User: How does an antibody grip a surface where exposed aromatic rings, which suit nonpolar partners, lie beside arginines, which need polar ones? The target is a bacterial RES domain-containing protein.

Target sequence: MNSSQHVYEIRPRKDRRGVDLISDALPFGRLWYVEPNAISNAVGYAKFRSRSHDAVIRIYDEAANVIETHEHAGDFREW

Starting antibody Fv: VH: EVQLVESGGGLVKPGGSLKLSCAASGFTFSYYYMSWVRQTPEKRLEWVAMISPDGGDKYYPDSVKGRFTISRDNAKNTLYLQMSSLRSEDTAMYYCARLNPFLFLDYWGQGTLVTVSS VL: DIQMTQSPASQSASLGESVTITCLASQTIDEFLAWYQQKPGKSPQLLIYAANNLQDGVPSRFSGSGSGTKFSFKISSLQAEDFVSYYCQQAGQLPWTFGGGTKLEIK

Co-folded model of the target and the binder:
């Protein structure tokens, strides 16, 4: 069993200047995507970053409810 | 047309300090992660620093951590690099660069030369 | 830190030929690799991102391939302006690191 699923959270910033993309799969802390297109850019990068890994992307509203979930099955890298 | 113009380079002795500036125009500066990259006399490229759009998150390689500070003033559309405790190996052309949403360096300035010698 | 080993360091070729430059990563970087062109006296310019995607405005004679640890950059039908330097860069994890560069010279 492989437990290496990448988990992404997309949360609105309190200042309403965009969203934070948060994951242990990122090369550093968190990524701030500024409006406009903040959510679509964050989803795009998460899919790009984890396209060869199983991943789940959860989008939250200001009340911390999950409003959208994207699931992604990665390609296996074999010889 | 995206433009990035570095300034503030010069000759400095080991142990000295220098502050570089990068003036940005042609895009909404406060929307982008920004970076400094340097090129040594041997033509090696080295990443030096990165900063978030609001200036709150800063990242450095170990070679400059504790000696260099990246900062930005979004009201002036200007990126900065404060360098201290300079060493001869810090001699390089210093480039200001912008990151696209996938964290690739899509636009670079012309560079400003820093020479550290006795 | 991920080391990027770029080869060759220099290469001669004639107009109209094709050349291939390679980069090896010391550990997997999936597809997070960029290729840059640098003309003498100028800053680097992004040519290819994510291993095989051409940046807007880049001629189709440039291409990239690879994933994991082995990456190739190819120029087909060399033009006079292509005889400059090229660098790879990994964007998989910090610190970001560059290959040592390849200088392409006209024969």
């Amino acid at each position: 069993m492989n437990s290496s699923q990448h988990v992404y959270e997309i949360r609105p910033r309190k200042d309403r200047r965009g969203v934070d993309l948060i994951s242990d799969a990122l090369p550093f802390g968190r990524l701030w995507y500024v409006e406009p297109n903040a959510i679509s850019n964050a989803v795009g990068y998460a899919k790009f970053r984890s396209r060869s890994h199983d991943a789940v992307i959860r989008i939250y509203d200001e009340a911390a409810n999950v409003i959208e979930t994207h699931e992604h099955a990665g390609d296996f890298r074999e010889w | 047309e995206v433009q990035l113009v570095e300034s503030g380079g010069g000759l400095v002795k080991p142990g000295g300090s220098l502050k570089l500036s990068c003036a940005a125009s042609g895009f909404t500066f406060s929307y982008y992660y920004m970076s400094w990259v340097r090129q040594t006399p041997e033509k090696r490229l080295e990443w030096v620093a990165m900063i978030s759009p609001d200036g709150g998150d800063k990242y450095y390689p170990d070679s400059v951590k504790g000696r260099f500070t990246i900062s930005r003033d979004n009201a002036k559309n200007t990126l900065y690099l404060q360098m201290s405790s300079l060493r001869s190996e810090d001699t390089a052309m210093y480039y200001c660069a912008r990151l696209n949403p996938f964290l690739f360096l899509d636009y670079w300035g012309q560079g400003t030369l820093v020479t550290v010698s006795s | 830190d991920i080391q990027m080993t770029q080869s060759p360091a220099s290469q001669s070729a004639s107009l109209g030929e094709s050349v291939t430059i390679t980069c090896l990563a010391s550990q997997t970087i999936d597809e997070f690799l960029a290729w840059y062109q640098q003309k003498p006296g100028k800053s680097p310019q992004l040519l290819i991102y994510a291993a095989n995607n051409l940046q807007d405005g880049v001629p189709s004679r440039f291409s990239g391939s690879g994933s994991g640890t082995k990456f190739s950059f190819k120029i087909s039908s060399l033009q006079a302006e292509d005889f400059v330097s090229y660098y790879c860069q990994q964007a998989g994890q910090l610190p970001w690191t560059f290959g040592g560069g390849t200088k392409l010279e006209i024969k």

Model: It has to cover the rings while leaving the charged groups access to water or hydrogen bonds. All structures and binding effects here are computed, not measured. Numbering is sequential along each chain rather than following an antibody scheme, and each trial is compared with the parent sequence, the best design up to that point.

User: Heavy Pro53 in CDR-H2 rests against target Trp32 and Val34. What does Pro53 to Leu do?

Model: Predicted affinity is about the same, so the parent sequence stays. Leucine keeps the contact with target Trp32 but loses Val34, and its extra bulk brings no evident benefit.

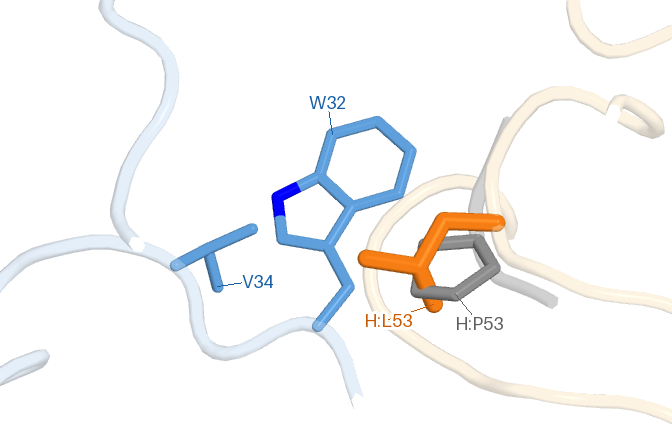
Heavy Pro53 to Leu beside target Trp32 and Val34, with the old side chain gray, the new one orange and target residues blue. The close-ups each come from a single predicted structure, whose polar contacts are dashed; a bond that most other predictions lack is treated as absent in the text.

User: Heavy Tyr31 in CDR-H1 also touches target Val34. What about Tyr31 to Lys?

Model: The complex is predicted to be about as stable, and the swap is not kept. Lysine still meets target Val34, suggesting that its carbon chain can stand in for the ring. Elsewhere, light Asp30 loses a hydrogen bond to target His53.

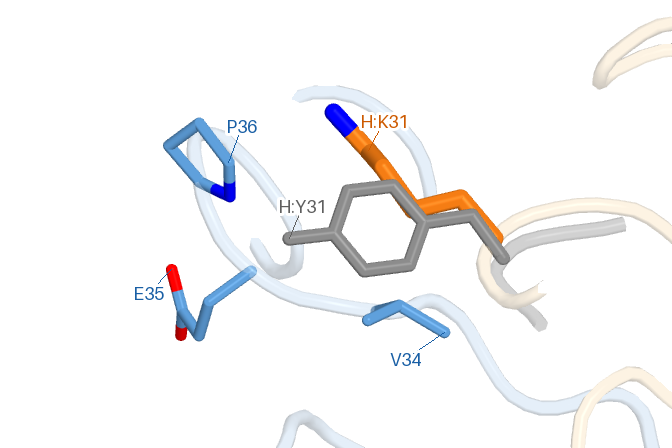
Heavy Tyr31 to Lys near target Val34, Glu35 and Pro36.

User: Light Gly92 in CDR-L3 hydrogen bonds to target Arg49 through its backbone. How does Gly92 to Phe fare?

Model: It is predicted to stabilize the complex and enters the parent sequence. The backbone bond survives, and the new ring lies against target Arg49. Covering that long side chain probably supplies the gain, although the bond from light Asp30 to target His53 is lost.

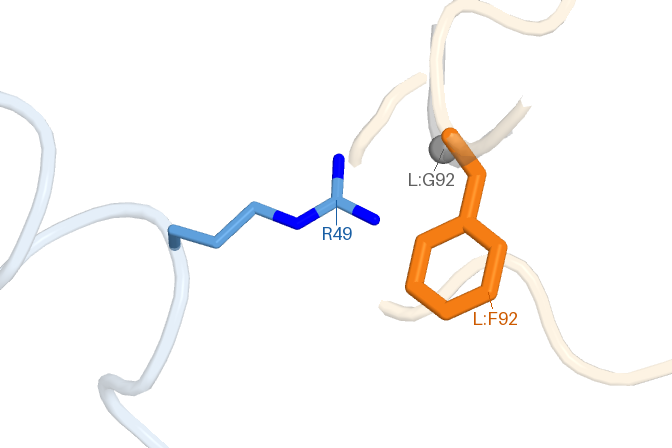
Light Gly92 to Phe beside target Arg49.

User: Light Asp30 in CDR-L1 now only grazes target Ser52 and His53. What follows from Asp30 to Glu?

Model: Predicted affinity hardly moves, so aspartate stays. The longer glutamate reaches target His53 with a hydrogen bond, which may be worth little more than the bonds to water it replaces.

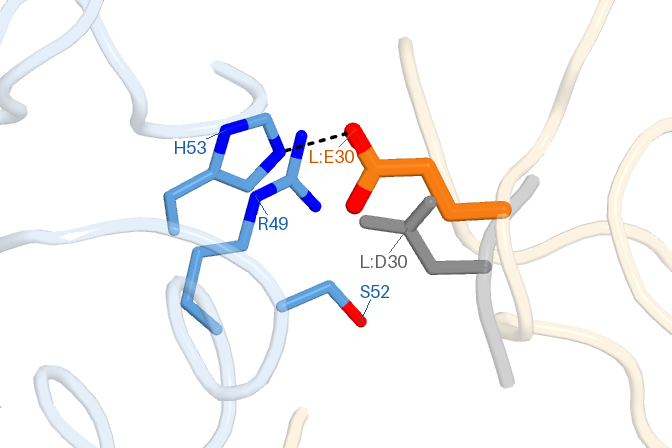
Light Asp30 to Glu near target Arg49, Ser52 and His53.

User: Light Phe32 in CDR-L1 sits against Tyr45, Phe48 and Arg49 on the target helix. And Phe32 to Glu?

Model: Predicted stability is essentially unchanged, and phenylalanine is retained. Glutamate gives up both aromatic contacts, still touches target Arg49, and forms salt bridges with it and Arg51. Hydrogen bonds appear from light Asp30 to target His53 and from the light Ala91 backbone to target Arg49, while heavy Pro53 loses target Val34. The polar gains seem to balance the nonpolar losses.

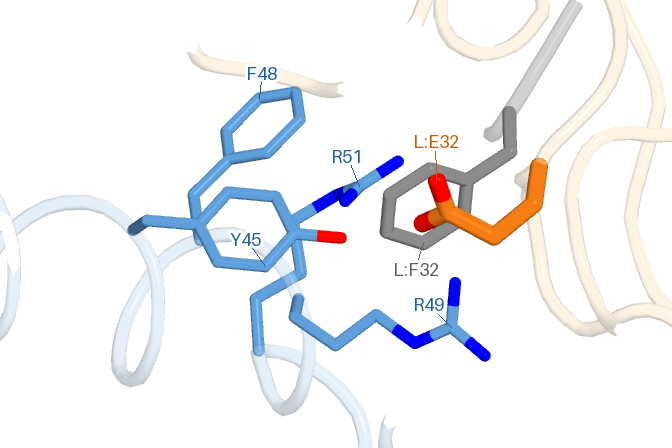
Light Phe32 to Glu among target Tyr45, Phe48, Arg49 and Arg51.

User: Heavy Phe102 in CDR-H3 contacts target Tyr45 and Phe48, and light Gln93 in CDR-L3 brushes target Pro27. What if heavy Phe102 to Leu comes with light Gln93 to Asn?

Model: Predicted affinity is higher, and both swaps carry forward. Leucine keeps both aromatic partners and asparagine hydrogen bonds to target Arg49, though heavy Tyr33 loses contact with target Phe28. Either a better fit on the helix or the new bond could be responsible, and this trial cannot separate them.

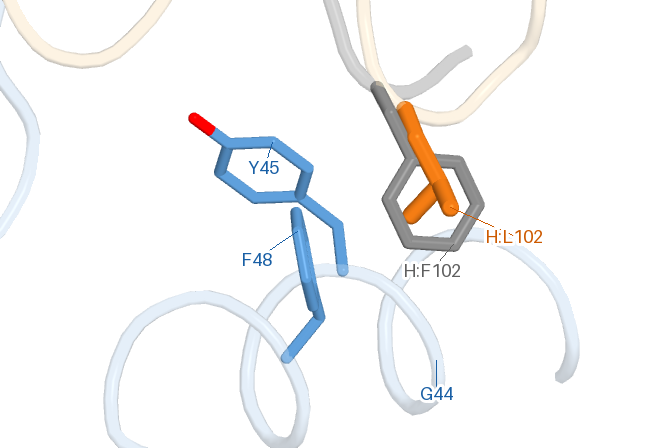
Heavy Phe102 to Leu beside target Gly44, Tyr45 and Phe48.

User: Light Glu31 in CDR-L1 lies against target Phe48. What does Glu31 to Met do?

Model: The swap is predicted to stabilize the complex and joins the parent sequence. Methionine touches target Phe48 and Arg51, and light Asp30 now meets that arginine in a salt bridge, while heavy Phe104 largely loses target Phe48. A flexible nonpolar chain plausibly suits the aromatic ring better than a carboxylate does.

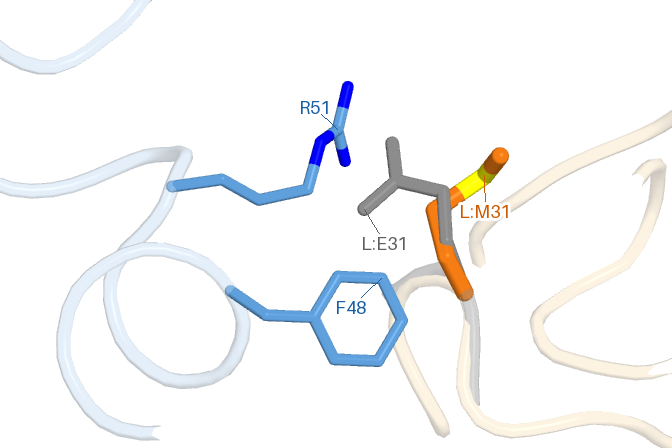
Light Glu31 to Met beside target Phe48 and Arg51.

User: Heavy Leu102 contacts target Tyr45 and Phe48. What about Leu102 to Pro?

Model: Predicted affinity is far lower, so leucine stays. The modeled arrangement is too uncertain for its contacts to be described. Proline restricts the backbone and removes its amide hydrogen, so placing one directly after heavy Pro101 may distort CDR-H3.

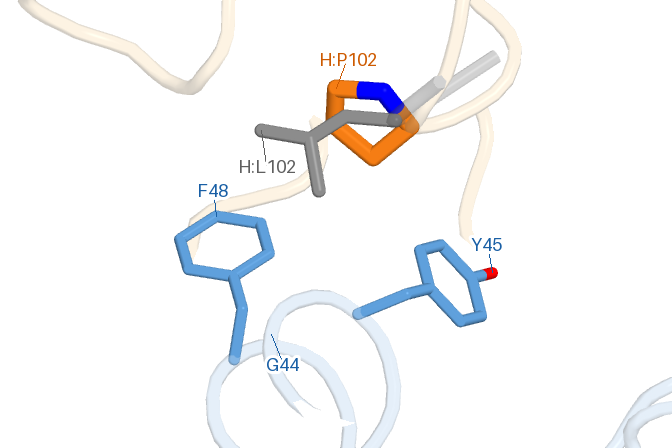
Heavy Leu102 to Pro near target Gly44, Tyr45 and Phe48.

User: With that leucine on the same rings, and light Met31 touching target Phe48 and Arg51, how do heavy Leu102 to Val and light Met31 to Tyr fare?

Model: Together they are predicted to destabilize the complex greatly, and neither is kept. Valine still reaches both rings, but tyrosine holds only target Arg51. Light Asp30 loses its contact and salt bridge with that arginine, and heavy Pro101 loses target Asn41. The bulky tyrosine may disturb CDR-L1, though the shorter, branched valine could also contribute.

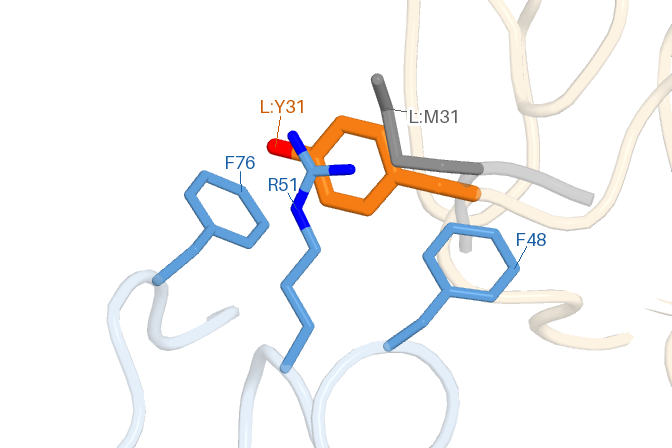
Light Met31 to Tyr near target Phe48, Arg51 and Phe76.

User: Heavy Tyr33 in CDR-H1 touches target Leu31 and Trp32, hydrogen bonding to the latter's backbone. Heavy Pro101 touches target Asn41 and bonds through its backbone to target Tyr33, while light Asp30 pairs with target Arg51. What about heavy Tyr33 to Phe, heavy Pro101 to Ala and light Asp30 to Glu?

Model: Predicted affinity is much lower, leaving the parent sequence as it is. Phenylalanine keeps only target Leu31, alanine keeps the backbone bond but loses target Asn41, and glutamate trades the salt bridge for a hydrogen bond to target Ser52. Heavy Pro53 also loses target Val34. The missing hydroxyl and salt bridge are plausible causes, but no swap is isolated.

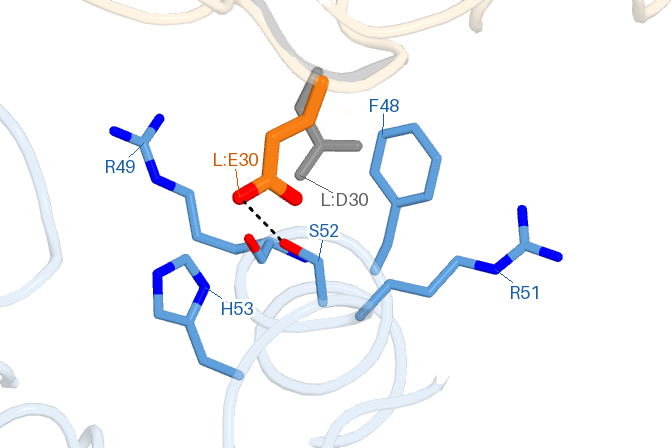
Light Asp30 to Glu near target Phe48, Arg49, Arg51, Ser52 and His53.

User: Heavy Phe104 in CDR-H3 makes only glancing contact with target Phe48. What does Phe104 to Tyr do?

Model: It is predicted to destabilize the complex severely and is dropped. Tyrosine settles against target Phe48, but light Met31 loses that ring and light Asp30 loses its contact and salt bridge with target Arg51. The added hydroxyl seems to win one contact by displacing more useful ones.

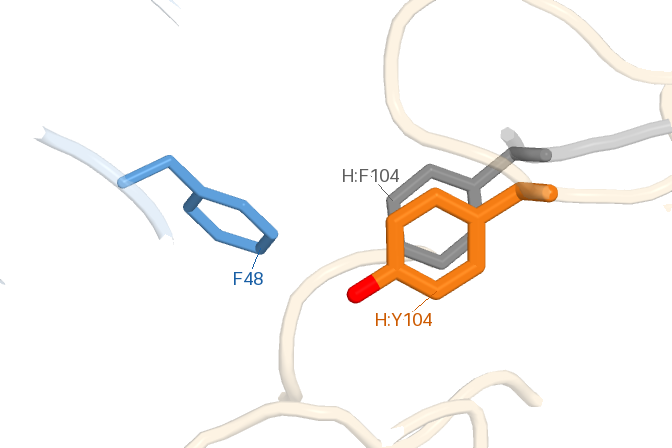
Heavy Phe104 to Tyr beside target Phe48.

User: Light Phe32 still meets target Tyr45, Phe48 and Arg49. And Phe32 to Tyr?

Model: Predicted affinity is far lower, so phenylalanine remains. Tyrosine keeps those partners and adds a hydrogen bond to the backbone of target Arg49, so the contacts do not explain the result. Since glutamate is tolerated in an earlier parent sequence, the longer rigid side chain is a likelier problem than polarity alone.

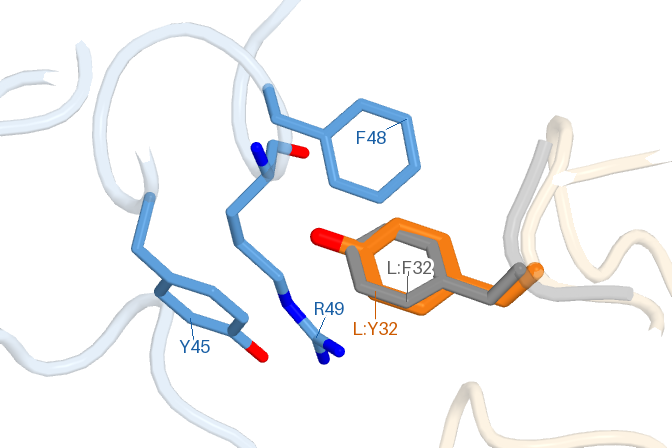
Light Phe32 to Tyr among target Tyr45, Phe48 and Arg49.

User: Light Asn93 hydrogen bonds to target Arg49. How does Asn93 to Trp fare?

Model: A large destabilization is predicted, and asparagine stays. Tryptophan leans on target Pro27 and gives up the bond to Arg49. This position probably favors a small polar group, although the lost bond and the added bulk cannot be weighed separately.

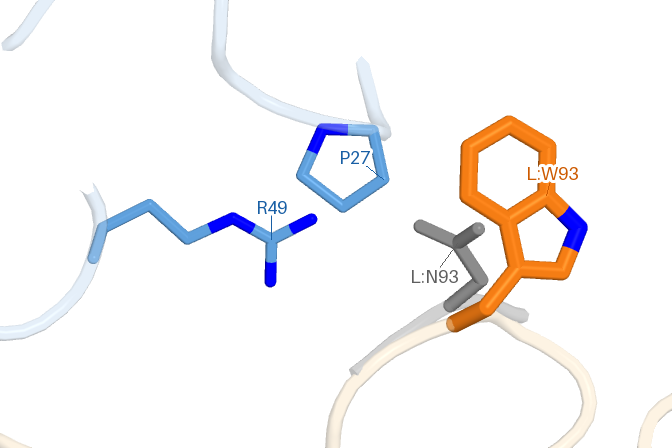
Light Asn93 to Trp near target Pro27 and Arg49.

User: Light Leu94 in CDR-L3 touches target Phe28, and light Phe32 lies on the target helix. What if Phe32 to Tyr accompanies Leu94 to Lys?

Model: The pair has much lower predicted affinity and is not kept. Tyrosine again holds its helix contacts and bonds to the backbone of target Arg49, while lysine leaves target Phe28 to hydrogen bond with the Pro27 backbone. Tyrosine alone gives a large predicted loss, so lysine offers no rescue, but its own effect is unclear.

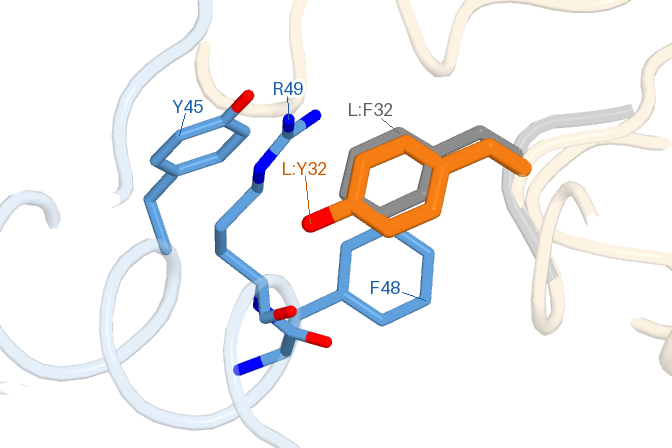
Light Phe32 to Tyr beside target Tyr45, Phe48 and Arg49.

User: In CDR-H2, heavy Ser52 has no lasting target contact, and heavy Pro53 touches target Trp32 and Val34. Light Trp96 in CDR-L3 skims target Phe28. What about heavy Ser52 to Asn, heavy Pro53 to Leu and light Trp96 to Phe?

Model: Predicted affinity is higher, and all three enter the parent sequence. Asparagine brushes target Trp32, leucine contacts target Trp32 and Val34, and phenylalanine sits more fully against target Phe28. Heavy Tyr31 loses target Pro36, and heavy Asp54 loses its salt bridge to target Arg13. The smaller ring may fit better, and the leucine swap alone is neutral in the starting design, but the credit belongs to the combination.

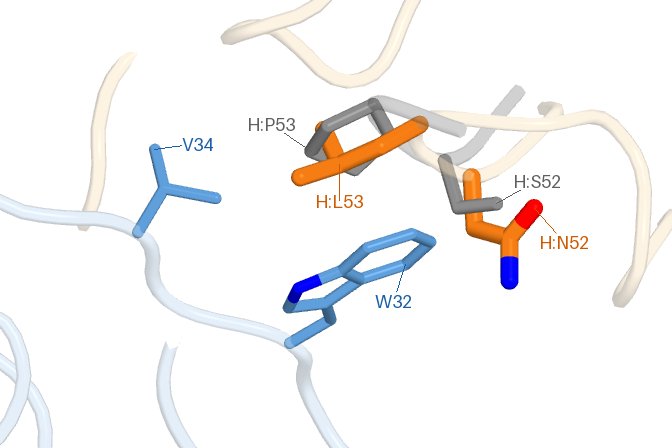
Heavy Pro53 to Leu and Ser52 to Asn beside target Trp32 and Val34.

User: Heavy Leu105 in CDR-H3 makes no consistent contact with the target. What does Leu105 to Phe do?

Model: Predicted affinity stays level, and leucine is retained. Phenylalanine finds no regular partner on the target either, which probably explains the indifference.

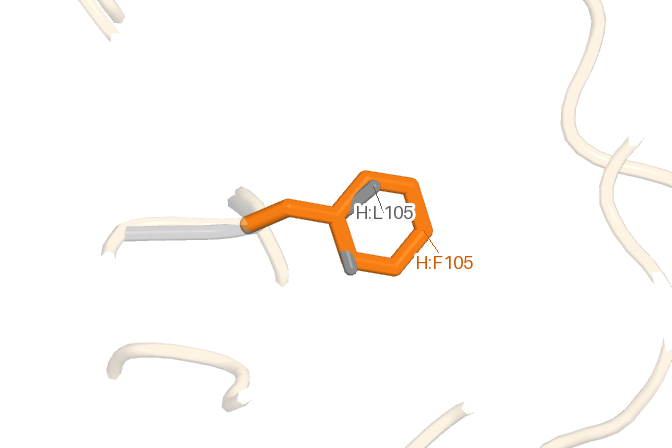
Heavy Leu105 to Phe, with no target residue close enough to show.

User: Heavy Asp57 in CDR-H2 forms a salt bridge with target Arg30, whereas neighboring heavy Gly56 and heavy Leu99 in CDR-H3 have no lasting target contact. What about Gly56 to Ser, Asp57 to Glu and Leu99 to Ser?

Model: Little change in stability is predicted, so the parent sequence stands. None of the new residues engages the target consistently. The lost salt bridge may contribute little, unless the other swaps offset its loss.

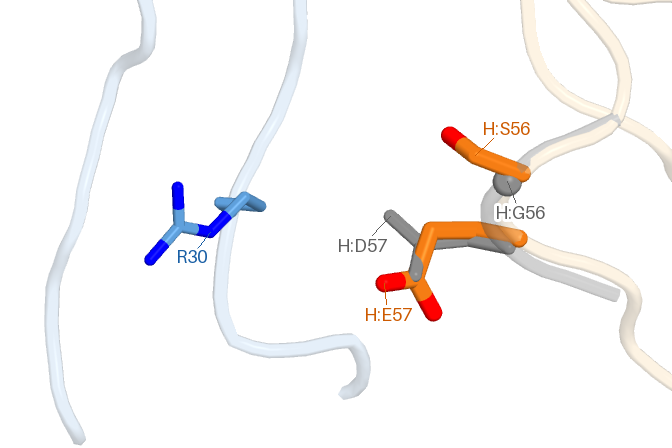
Heavy Asp57 to Glu and Gly56 to Ser near target Arg30.

User: Which design is best overall?

Model: It carries heavy Ser52 to Asn, Pro53 to Leu and Phe102 to Leu, with light Glu31 to Met, Gly92 to Phe, Gln93 to Asn and Trp96 to Phe. Its predicted affinity is far higher than the starting design's, and its interface is modeled with confidence.

Final design: VH: EVQLVESGGGLVKPGGSLKLSCAASGFTFSYYYMSWVRQTPEKRLEWVAMINLDGGDKYYPDSVKGRFTISRDNAKNTLYLQMSSLRSEDTAMYYCARLNPLLFLDYWGQGTLVTVSS VL: DIQMTQSPASQSASLGESVTITCLASQTIDMFLAWYQQKPGKSPQLLIYAANNLQDGVPSRFSGSGSGTKFSFKISSLQAEDFVSYYCQQAFNLPFTFGGGTKLEIK

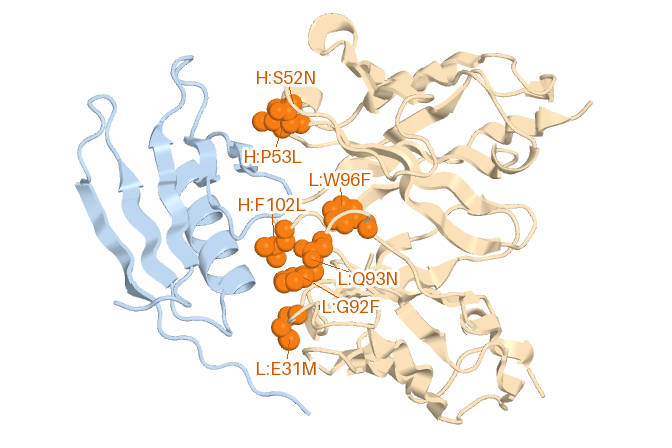
The final complex, with the target pale blue, the antibody pale orange and side chains that differ from the start as orange spheres.

User: What does this target want from a binder?

Model: The predictions favor nonpolar cover for its rings. Heavy Leu102 and light Phe32 meet target Tyr45 and Phe48, with flexible light Met31 also on the latter. Heavy Met50, Tyr59 and Leu103 join light Leu94 and Phe96 around target Phe28, while heavy Tyr33 and Leu53 cover target Trp32.

They also favor well-placed partners for the arginines by the helix: an aromatic ring at light 92 and a small hydrogen-bonding side chain at light 93 for target Arg49, and light Asp30 for target Arg51. Hydrogen bonds from heavy Tyr33 and the heavy Pro101 backbone hold the target strand. Salt bridges to target Arg13 and Arg30 appear more dispensable.

The predictions argue against proline at heavy 102, tryptophan at light 93, and tyrosine at heavy 104 or light 32. Around the target helix, they favor side chains that fit alongside the existing contacts over larger ones that add a contact of their own.